# Substitutions in a minibinder for an AbiEii/AbiGii family protein

The target is a nucleotidyl transferase AbiEii/AbiGii toxin family protein from Actinomycetaceae.

Target sequence: MENLEFQRKLTRLILSKIEKYGFVLCGSGALREHGVITRPTEDIDLFTVQKHADTFPLAYQKVVETCIEYGFKVATTHASGQYANLVISDGDNVLSIDMGVDWRGFPPATLNIGPVLAEEDAAGSKVAALYSRAESRDYLDVDSLRRSGRYTDDQLITLAKESDLGFDMGFFIQRLEACAYVDFDEVAQYGISEEEFPLSRNATPSGIQP

Starting binder: MRKLSKEEREEREEYREEFRKILIDLFKGFIPMLVNRYKNSGDEEEKKKLLKGIESLVAMLEKLM

The predicted pose of the binder on its target:
């Protein structure tokens, strides 16, 4: 709860600094701001579009500068001309910020937190993520999308195809089969490693679960 | 590899049940959606792929339930 309020305050601040470079809030955070999911998210996903890609390094530098000015320790785990991952800490909280360049099918929304990816684009991208990476949180988010009643399953598949031109229904079904049949225990380990186990309970970083 | 504690096993089991319910719901929604796409398709290759996928999801749904 406190982490969510803190994350949203930081996100609002960052967006105010880099909106001029075309950045909007994306991913699970976008779905949260649209009211689709209520779970807290620890990652901040910030993406612009190709026509603004030449100013990506300026936006990246502004984010780092802003986080430092706000009192965070900042570590860049990866950086290139069109992608960056930042880990920031204030000693008590750790947040991950992803920055990148991506495609949009709909105009961004202006919400209280600032510019946010259109709900349709966020929904389509999340469904496509089941195809491309199959993380346990993606299944939770798609479940929330379906329960929202805002989209039929057919609409969700259509949005996913629009957001990922490489989307293939046959491979998508194969991916779902793999999770249901073989990956059931592996997906459960995702939940444990993401939330409950990262550091303190098992004590042995190098000898973690299989 | 260390043996999991009782709390760790209970957390894994709870997560597996939640995930199983999500998969059941997803398959129950996707199967009729795929059937509808099959009925409306004019492309025989697409229909073959859809039918194969429907059969796979039905089999998996029966296993999960």
């Amino acid at each position: 709860m406190e982490n969510l309020e803190f994350q949203r305050k930081l996100t609002r601040l960052i967006l105010s600094k880099i909106e001029k470079y075309g950045f909007v809030l994306c991913g699970s955070g976008a779905l949260r701001e649209h009211g689709v999911i209520t779970r807290p998210t620890e990652d901040i996903d910030l993406f612009t579009v190709q026509k603004h890609a030449d100013t990506f390094p300026l936006a990246y530098q502004k984010v780092v500068e802003t986080c430092i000015e706000y009192g965070f320790k900042v570590a860049t785990t990866h950086a290139s001309g069109q992608y960056a991952n930042l880990v920031i800490s204030d000693g008590d909280n750790v947040l991950s910020i992803d920055m990148g360049v991506d495609w949009r099918g709909f105009p961004p929304a202006t919400l209280n937190i600032g510019p946010v990816l259109a709900e349709e684009d966020a929904a389509g991208s999340k469904v496509a993520a089941l195809y491309s990476r199959a993380e346990s949180r993606d299944y939770l988010d798609v479940d929330s999308l379906r329960r929202s009643g805002r989209y039929t399953d057919d609409q969700l598949i259509t949005l996913a195809k629009e957001s990922d031109l490489g989307f293939d229904m046959g491979f998508f079904i194969q991916r779902l089969e793999a999770c249901a049949y073989v990956d059931f225990d592996e997906v459960a380990q995702y939940g444990i490693s993401e939330e409950e186990f990262p550091l303190s309970r098992n004590a042995t970083p190098s000898g973690i679960q299989p | 590899m260390r043996k999991l504690s009782k709390e760790e096993r209970e957390e894994r089991e709870e997560y597996r049940e939640e995930f199983r319910k999500i998969l059941i719901d997803l398959f129950k929604g996707f199967i009729p959606m795929l059937v509808n796409r099959y009925k409306n398709s004019g492309d025989e290759e697409e229909k073959k792929k859809l039918l194969k996928g429907i059969e796979s999801l039905v089999a998996m749904l029966e296993k999960l339930m």

All structures and binding effects described here are computed predictions, not measurements.

## Leu23Phe/Asp25Glu/Leu50Ala/Leu64Ile

This candidate is predicted to bind far more weakly than the starting design, which remains the baseline. Leu23Phe adds bulk against target Tyr139 and Ala180, while Asp25Glu keeps a negative charge near target Asp143. Binder Leu50 and Leu64 have little or no target contact to lose. Crowding at position 23 is plausible, but no reliable complex emerges to confirm it.

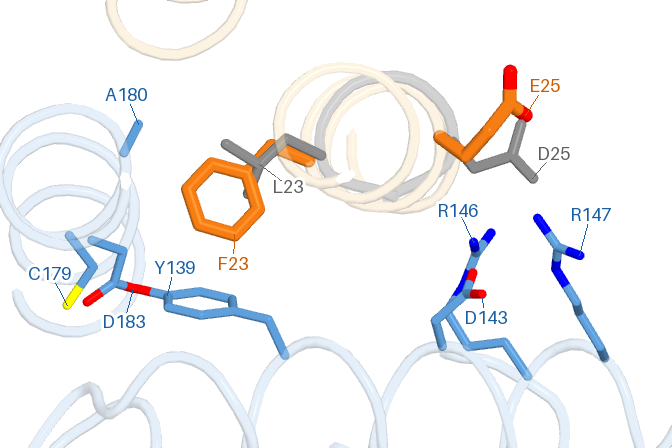
Leu23Phe/Asp25Glu near target Tyr139, Asp143 and Arg146, with old side chains gray, new ones orange and target residues blue. Each close-up shows one of several predicted models, with close polar atoms joined by dashes; the text goes by what most predictions agree on, which may be fewer bonds.

## Met33Leu/Met60Gly/Lys63His

The predicted effect is positive, and this candidate becomes the baseline. Binder Leu33 stays against target Asp153 and Asp154 but gives up Ile157. On the binder's second helix, Gly60 largely withdraws from target Ala180 and Tyr181, while His63 settles against that tyrosine, which lysine only grazes. The ring may compensate for the missing methionine, though no substitution is tested alone.

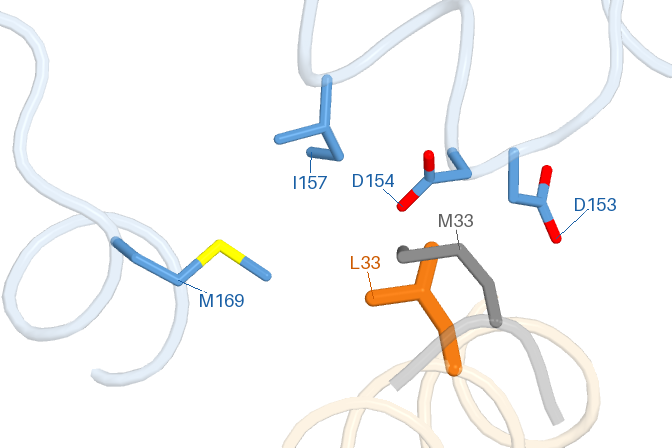
Met33Leu beside target Asp153, Asp154 and Ile157.

## Glu14Lys/Asp25Ser/Leu26Phe/Phe27His

These substitutions are expected to enhance affinity and are carried forward. Binder Phe26 keeps leucine's contacts with target Tyr139 and Arg146 and adds Val142, Asp143 and Leu176, suggesting a better-filled hollow. Asp25Ser trades a salt bridge to target Arg146 for a hydrogen bond and removes a likely repulsion from Asp143. The smaller binder His27 retains only target Leu176, and Glu14Lys lies outside the interface.

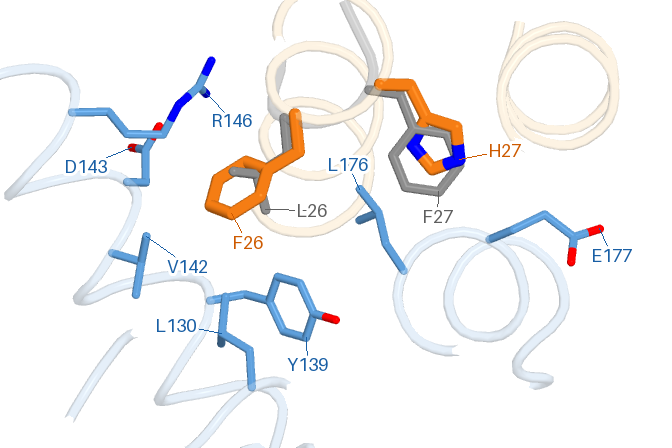
Leu26Phe/Phe27His among target Tyr139, Val142, Arg146 and Leu176.

## Arg16Phe/Phe26Ser/Leu33Asn/Leu64His

A large predicted loss follows, with no dependable binding geometry. Arg16Phe removes the charge that pairs with target Asp185 and Glu194, and Phe26Ser removes a broadly packed ring. The binder also exchanges interface leucines for more polar residues, so both electrostatics and packing probably suffer.

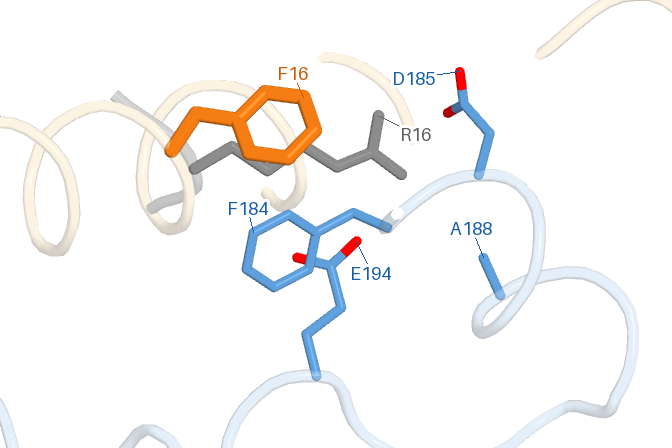
Arg16Phe, superimposed on the baseline pose, near target Phe184, Asp185 and Glu194.

## Arg12Met/His27Val/Phe30His

This combination is expected to reduce affinity sharply, and its placement on the target is uncertain. In the baseline, binder Phe30 lies against target Asp153, Ile157, Phe172 and Leu176, a mostly nonpolar patch that may suit histidine poorly. His27Val also alters a contact with target Leu176, whereas Arg12Met affects only a glancing one.

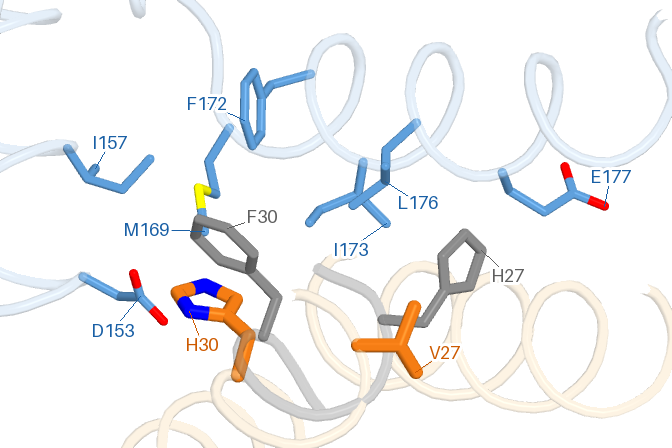
His27Val/Phe30His, overlaid on the baseline pose, with target Ile157, Phe172 and Leu176.

## Phe30Gly/His63Phe

The predicted effect is strongly negative. No trustworthy complex is obtained, but glycine at binder position 30 would vacate the nonpolar patch and could loosen the helix. His63Phe keeps a ring available for target Tyr181, yet cannot reproduce histidine's hydrogen bond to the backbone of target Ala180.

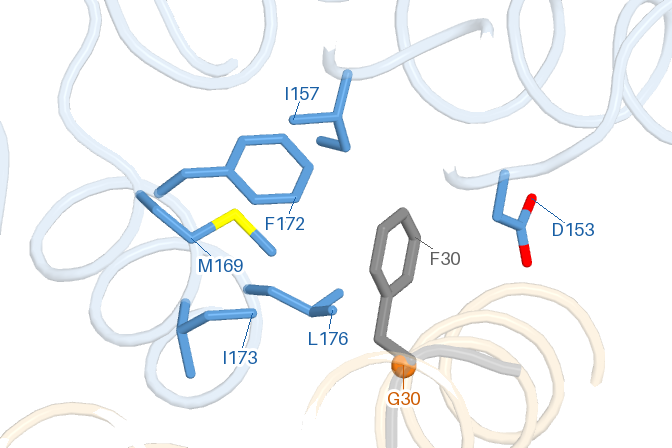
Phe30Gly, placed on the baseline pose, with target Ile157, Phe172 and Leu176.

## Phe30Glu/Ser56Arg/His63Tyr

Much weaker binding is predicted, without a well-defined pose. Phe30Glu would bring a carboxylate into nonpolar surroundings and close to target Asp153, probably a costly arrangement. Ser56Arg could in principle pair with target Glu177, and His63Tyr enlarges the ring beside target Tyr181, but their contributions cannot be separated.

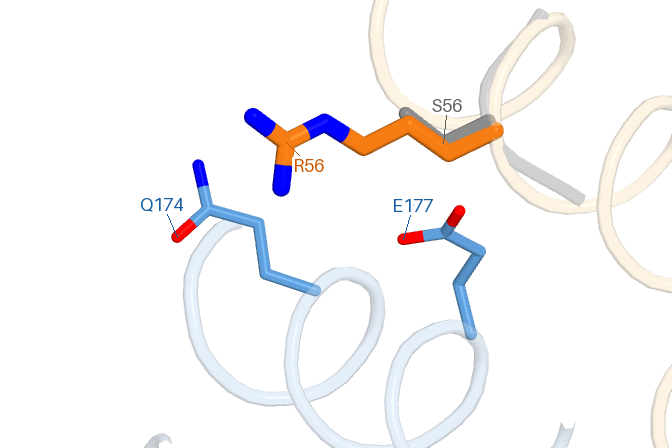
Ser56Arg, mapped onto the baseline pose, near target Gln174 and Glu177.

## Arg12Ala/Arg16Lys

This pair gives a predicted gain and enters the baseline. Binder Ala12 packs against target Ile192, where arginine only brushes Ala188 and Glu194. Binder Lys16 preserves the contact with target Phe184 and the salt bridge to Asp185, but loses Glu194. Nearby, binder Leu4, Glu11 and Tyr15 gain contacts with target Gln189, Ile192 and Ala188, respectively. Smaller side chains may let this end of the binder sit closer.

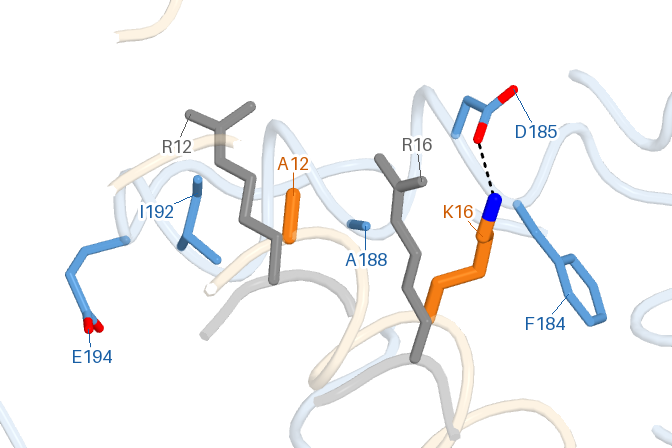
Arg12Ala/Arg16Lys beside target Phe184, Asp185 and Ile192.

## Phe19Ser/Arg20Phe/Ile22Lys/Arg37Trp

The candidate is predicted to bind far more weakly and cannot be positioned with confidence. Phe19Ser removes a ring nestled among target residues including Tyr139, Phe184 and Val187. Ile22Lys introduces charge against target Tyr139 and Leu140, Arg37Trp forfeits the salt bridge to target Asp154, and Arg20Phe changes a neighbour of target Phe184. Any of these could contribute.

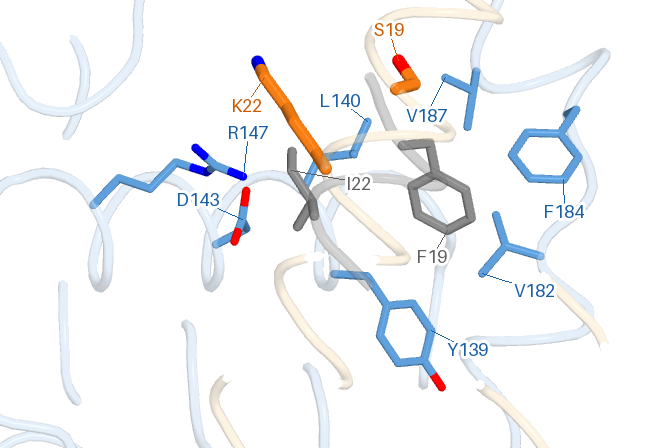
Phe19Ser/Ile22Lys near target Tyr139, Leu140, Asp143 and Phe184.

## Leu4Gln/Glu11Gln/Phe19Gln/Leu23Phe

Here the predicted loss is large. Binder Gln19 keeps only target Val187 from phenylalanine's broad footprint, while Phe23 touches the same residues as leucine: target Tyr139, Cys179 and Phe184. Contacts at binder positions 4 and 11 fade, and Tyr15 loses its hydrogen bond to target Ser136. Poorer packing at position 19 is a likely contributor.

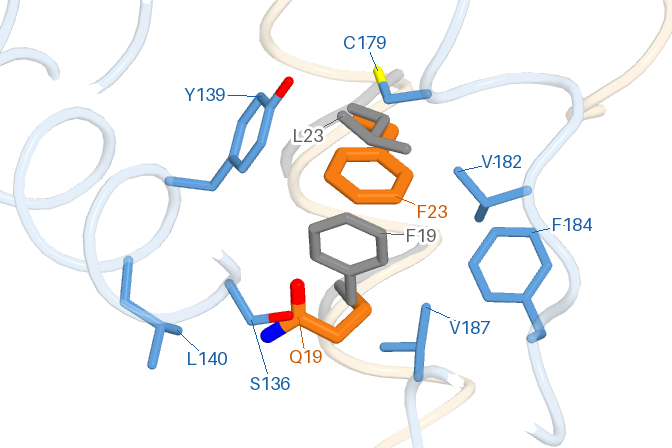
Phe19Gln/Leu23Phe among target Tyr139, Cys179, Phe184 and Val187.

## Glu8Gly/Glu11Leu/Lys16Ile/Phe26Val

Together these are expected to reduce affinity greatly, and no convincing pose results. Lys16Ile eliminates the salt bridge to target Asp185, and Phe26Val probably underfills the space between target Tyr139 and Leu176. The other substitutions lie near target Ile192, where the new glycine could also fray the binder's helix.

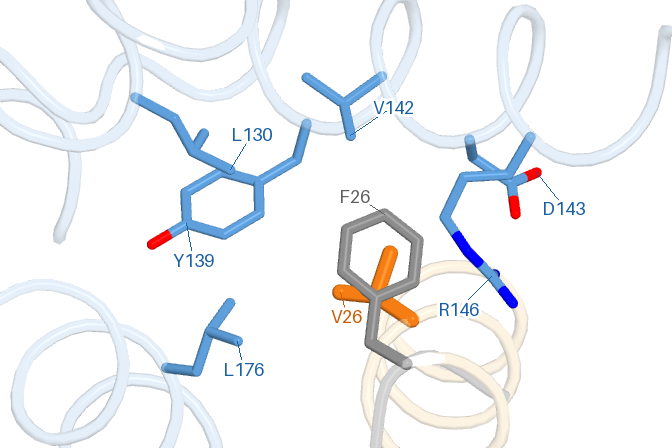
Phe26Val with target Tyr139, Val142, Arg146 and Leu176.

## Ala12Lys/Leu23Phe/Leu33Arg/Leu57Gln

The predicted effect is again strongly negative, with the bound arrangement unresolved. Ala12Lys returns a long, charged side chain to the vicinity of target Ile192, and Leu57Gln sets a polar amide against target Ile173 and Leu176. Leu23Phe adds bulk. Leu33Arg looks complementary to target Asp153 and Asp154, but any attraction fails to rescue the combination.

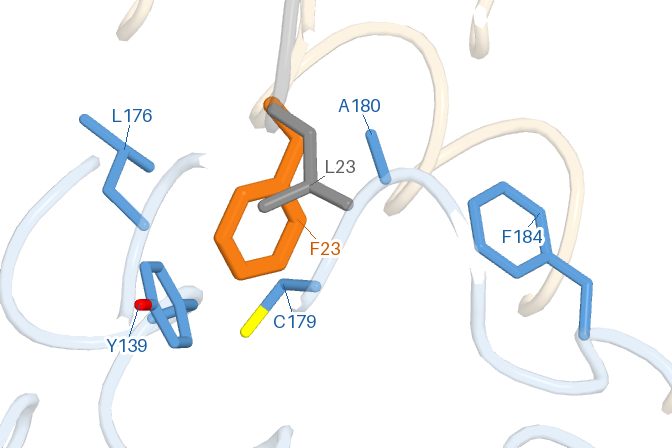
Leu23Phe, superimposed on the baseline pose, near target Tyr139, Cys179 and Phe184.

## Phe26Tyr/Arg37Leu/Ser56Val

This set brings a large predicted loss. Binder Tyr26 retains phenylalanine's packing and adds hydrogen bonds to the backbone of target Tyr139 and Asp143, while binder Val56 gains target Ile173. However, Arg37Leu breaks the salt bridge to target Asp154, and binder Glu11 and Tyr15 lose packing. The missing ion pair or the cost of burying a hydroxyl may outweigh the additions; the contacts do not settle the cause.

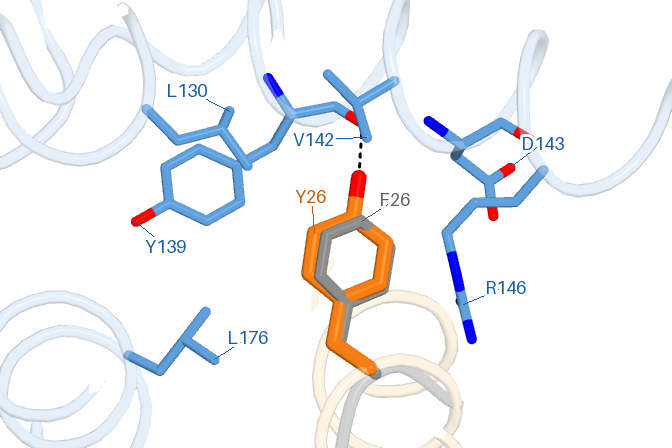
Phe26Tyr among target Tyr139, Asp143, Arg146 and Leu176.

## Lys16Tyr/Leu34Arg

With these substitutions, the binder is predicted to bind much more weakly. Its Tyr16 reaches target Val187 and Ala188 and hydrogen-bonds to the Ile192 backbone, but sacrifices the Asp185 salt bridge. Binder Arg34 brings charge against nonpolar target Met169 and Ile173. The pose shifts and binder Leu4, Glu11 and Tyr15 lose contacts, suggesting that the new side chains fit at the expense of the wider interface.

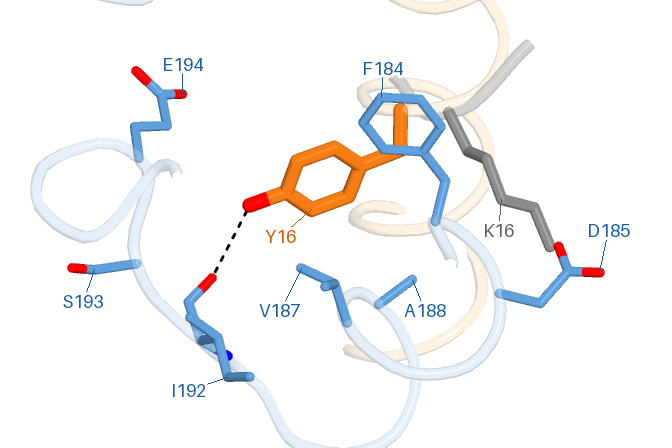
Lys16Tyr beside target Phe184, Asp185, Val187 and Ile192.

## Met1Leu/Pro32Glu/Lys52Glu/Ala59Arg

This candidate is predicted to bind more tightly and replaces the baseline. Binder Leu1 keeps target Gln189 and adds Glu186 and Tyr190. Ala59Arg exchanges a backbone hydrogen bond to target Tyr181 for a salt bridge to Glu177, which now also hydrogen-bonds to binder Ser56. Neither new glutamate makes a persistent target contact, although replacing proline may steady the first helix.

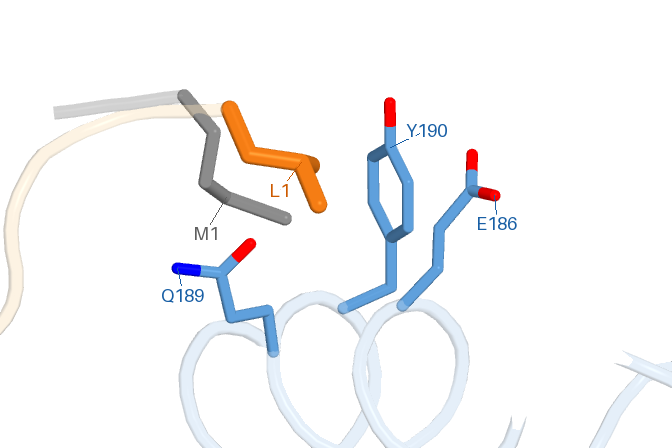
Met1Leu near target Glu186, Gln189 and Tyr190.

## The resulting design

That last candidate is the best overall and is predicted to bind far more tightly than the start. It carries Met1Leu/Arg12Ala/Glu14Lys/Arg16Lys/Asp25Ser/Leu26Phe/Phe27His/Pro32Glu/Met33Leu/Lys52Glu/Ala59Arg/Met60Gly/Lys63His.

Final sequence: LRKLSKEEREEAEKYKEEFRKILISFHKGFIELLVNRYKNSGDEEEKKKLLEGIESLVRGLEHLM

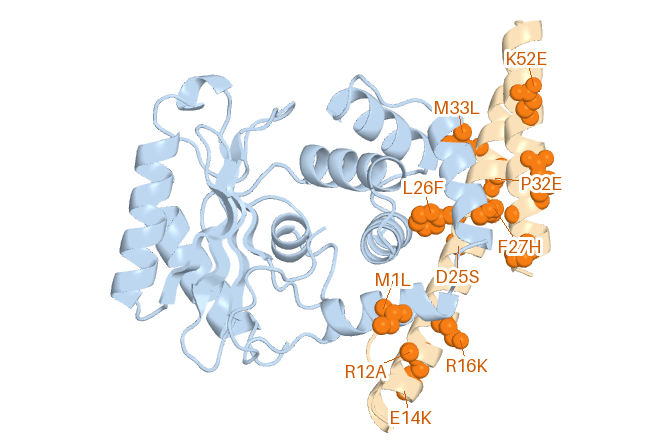
The final complex, with the target pale blue, the binder pale orange and side chains that differ from the start as orange spheres.

## What the target asks of a binder

Because substitutions come in groups, preferences at single positions are inferences. The predictions favor a hydrophobic face on the binder's first helix, built around Phe19, Phe26 and Phe30 and supported by Tyr15, Ile22, Leu23, Leu33 and Leu34. This face covers target Tyr139, Ile157, Leu176 and Phe184, with binder Leu57 assisting from the second helix.

Around that core, they favor positive charges matched to target acids: binder Lys16 with Asp185, Arg37 with Asp154, and Arg59 with Glu177. Favored binders also have leucine at position 1, a small residue at 12, neutral serine at 25 and histidine at 63.

The predictions argue against shrinking the core phenylalanines or making them more polar, enlarging Leu23, putting polar side chains at 34 or 57, and giving up the salt bridges at 16 and 37, even when a candidate gains other contacts.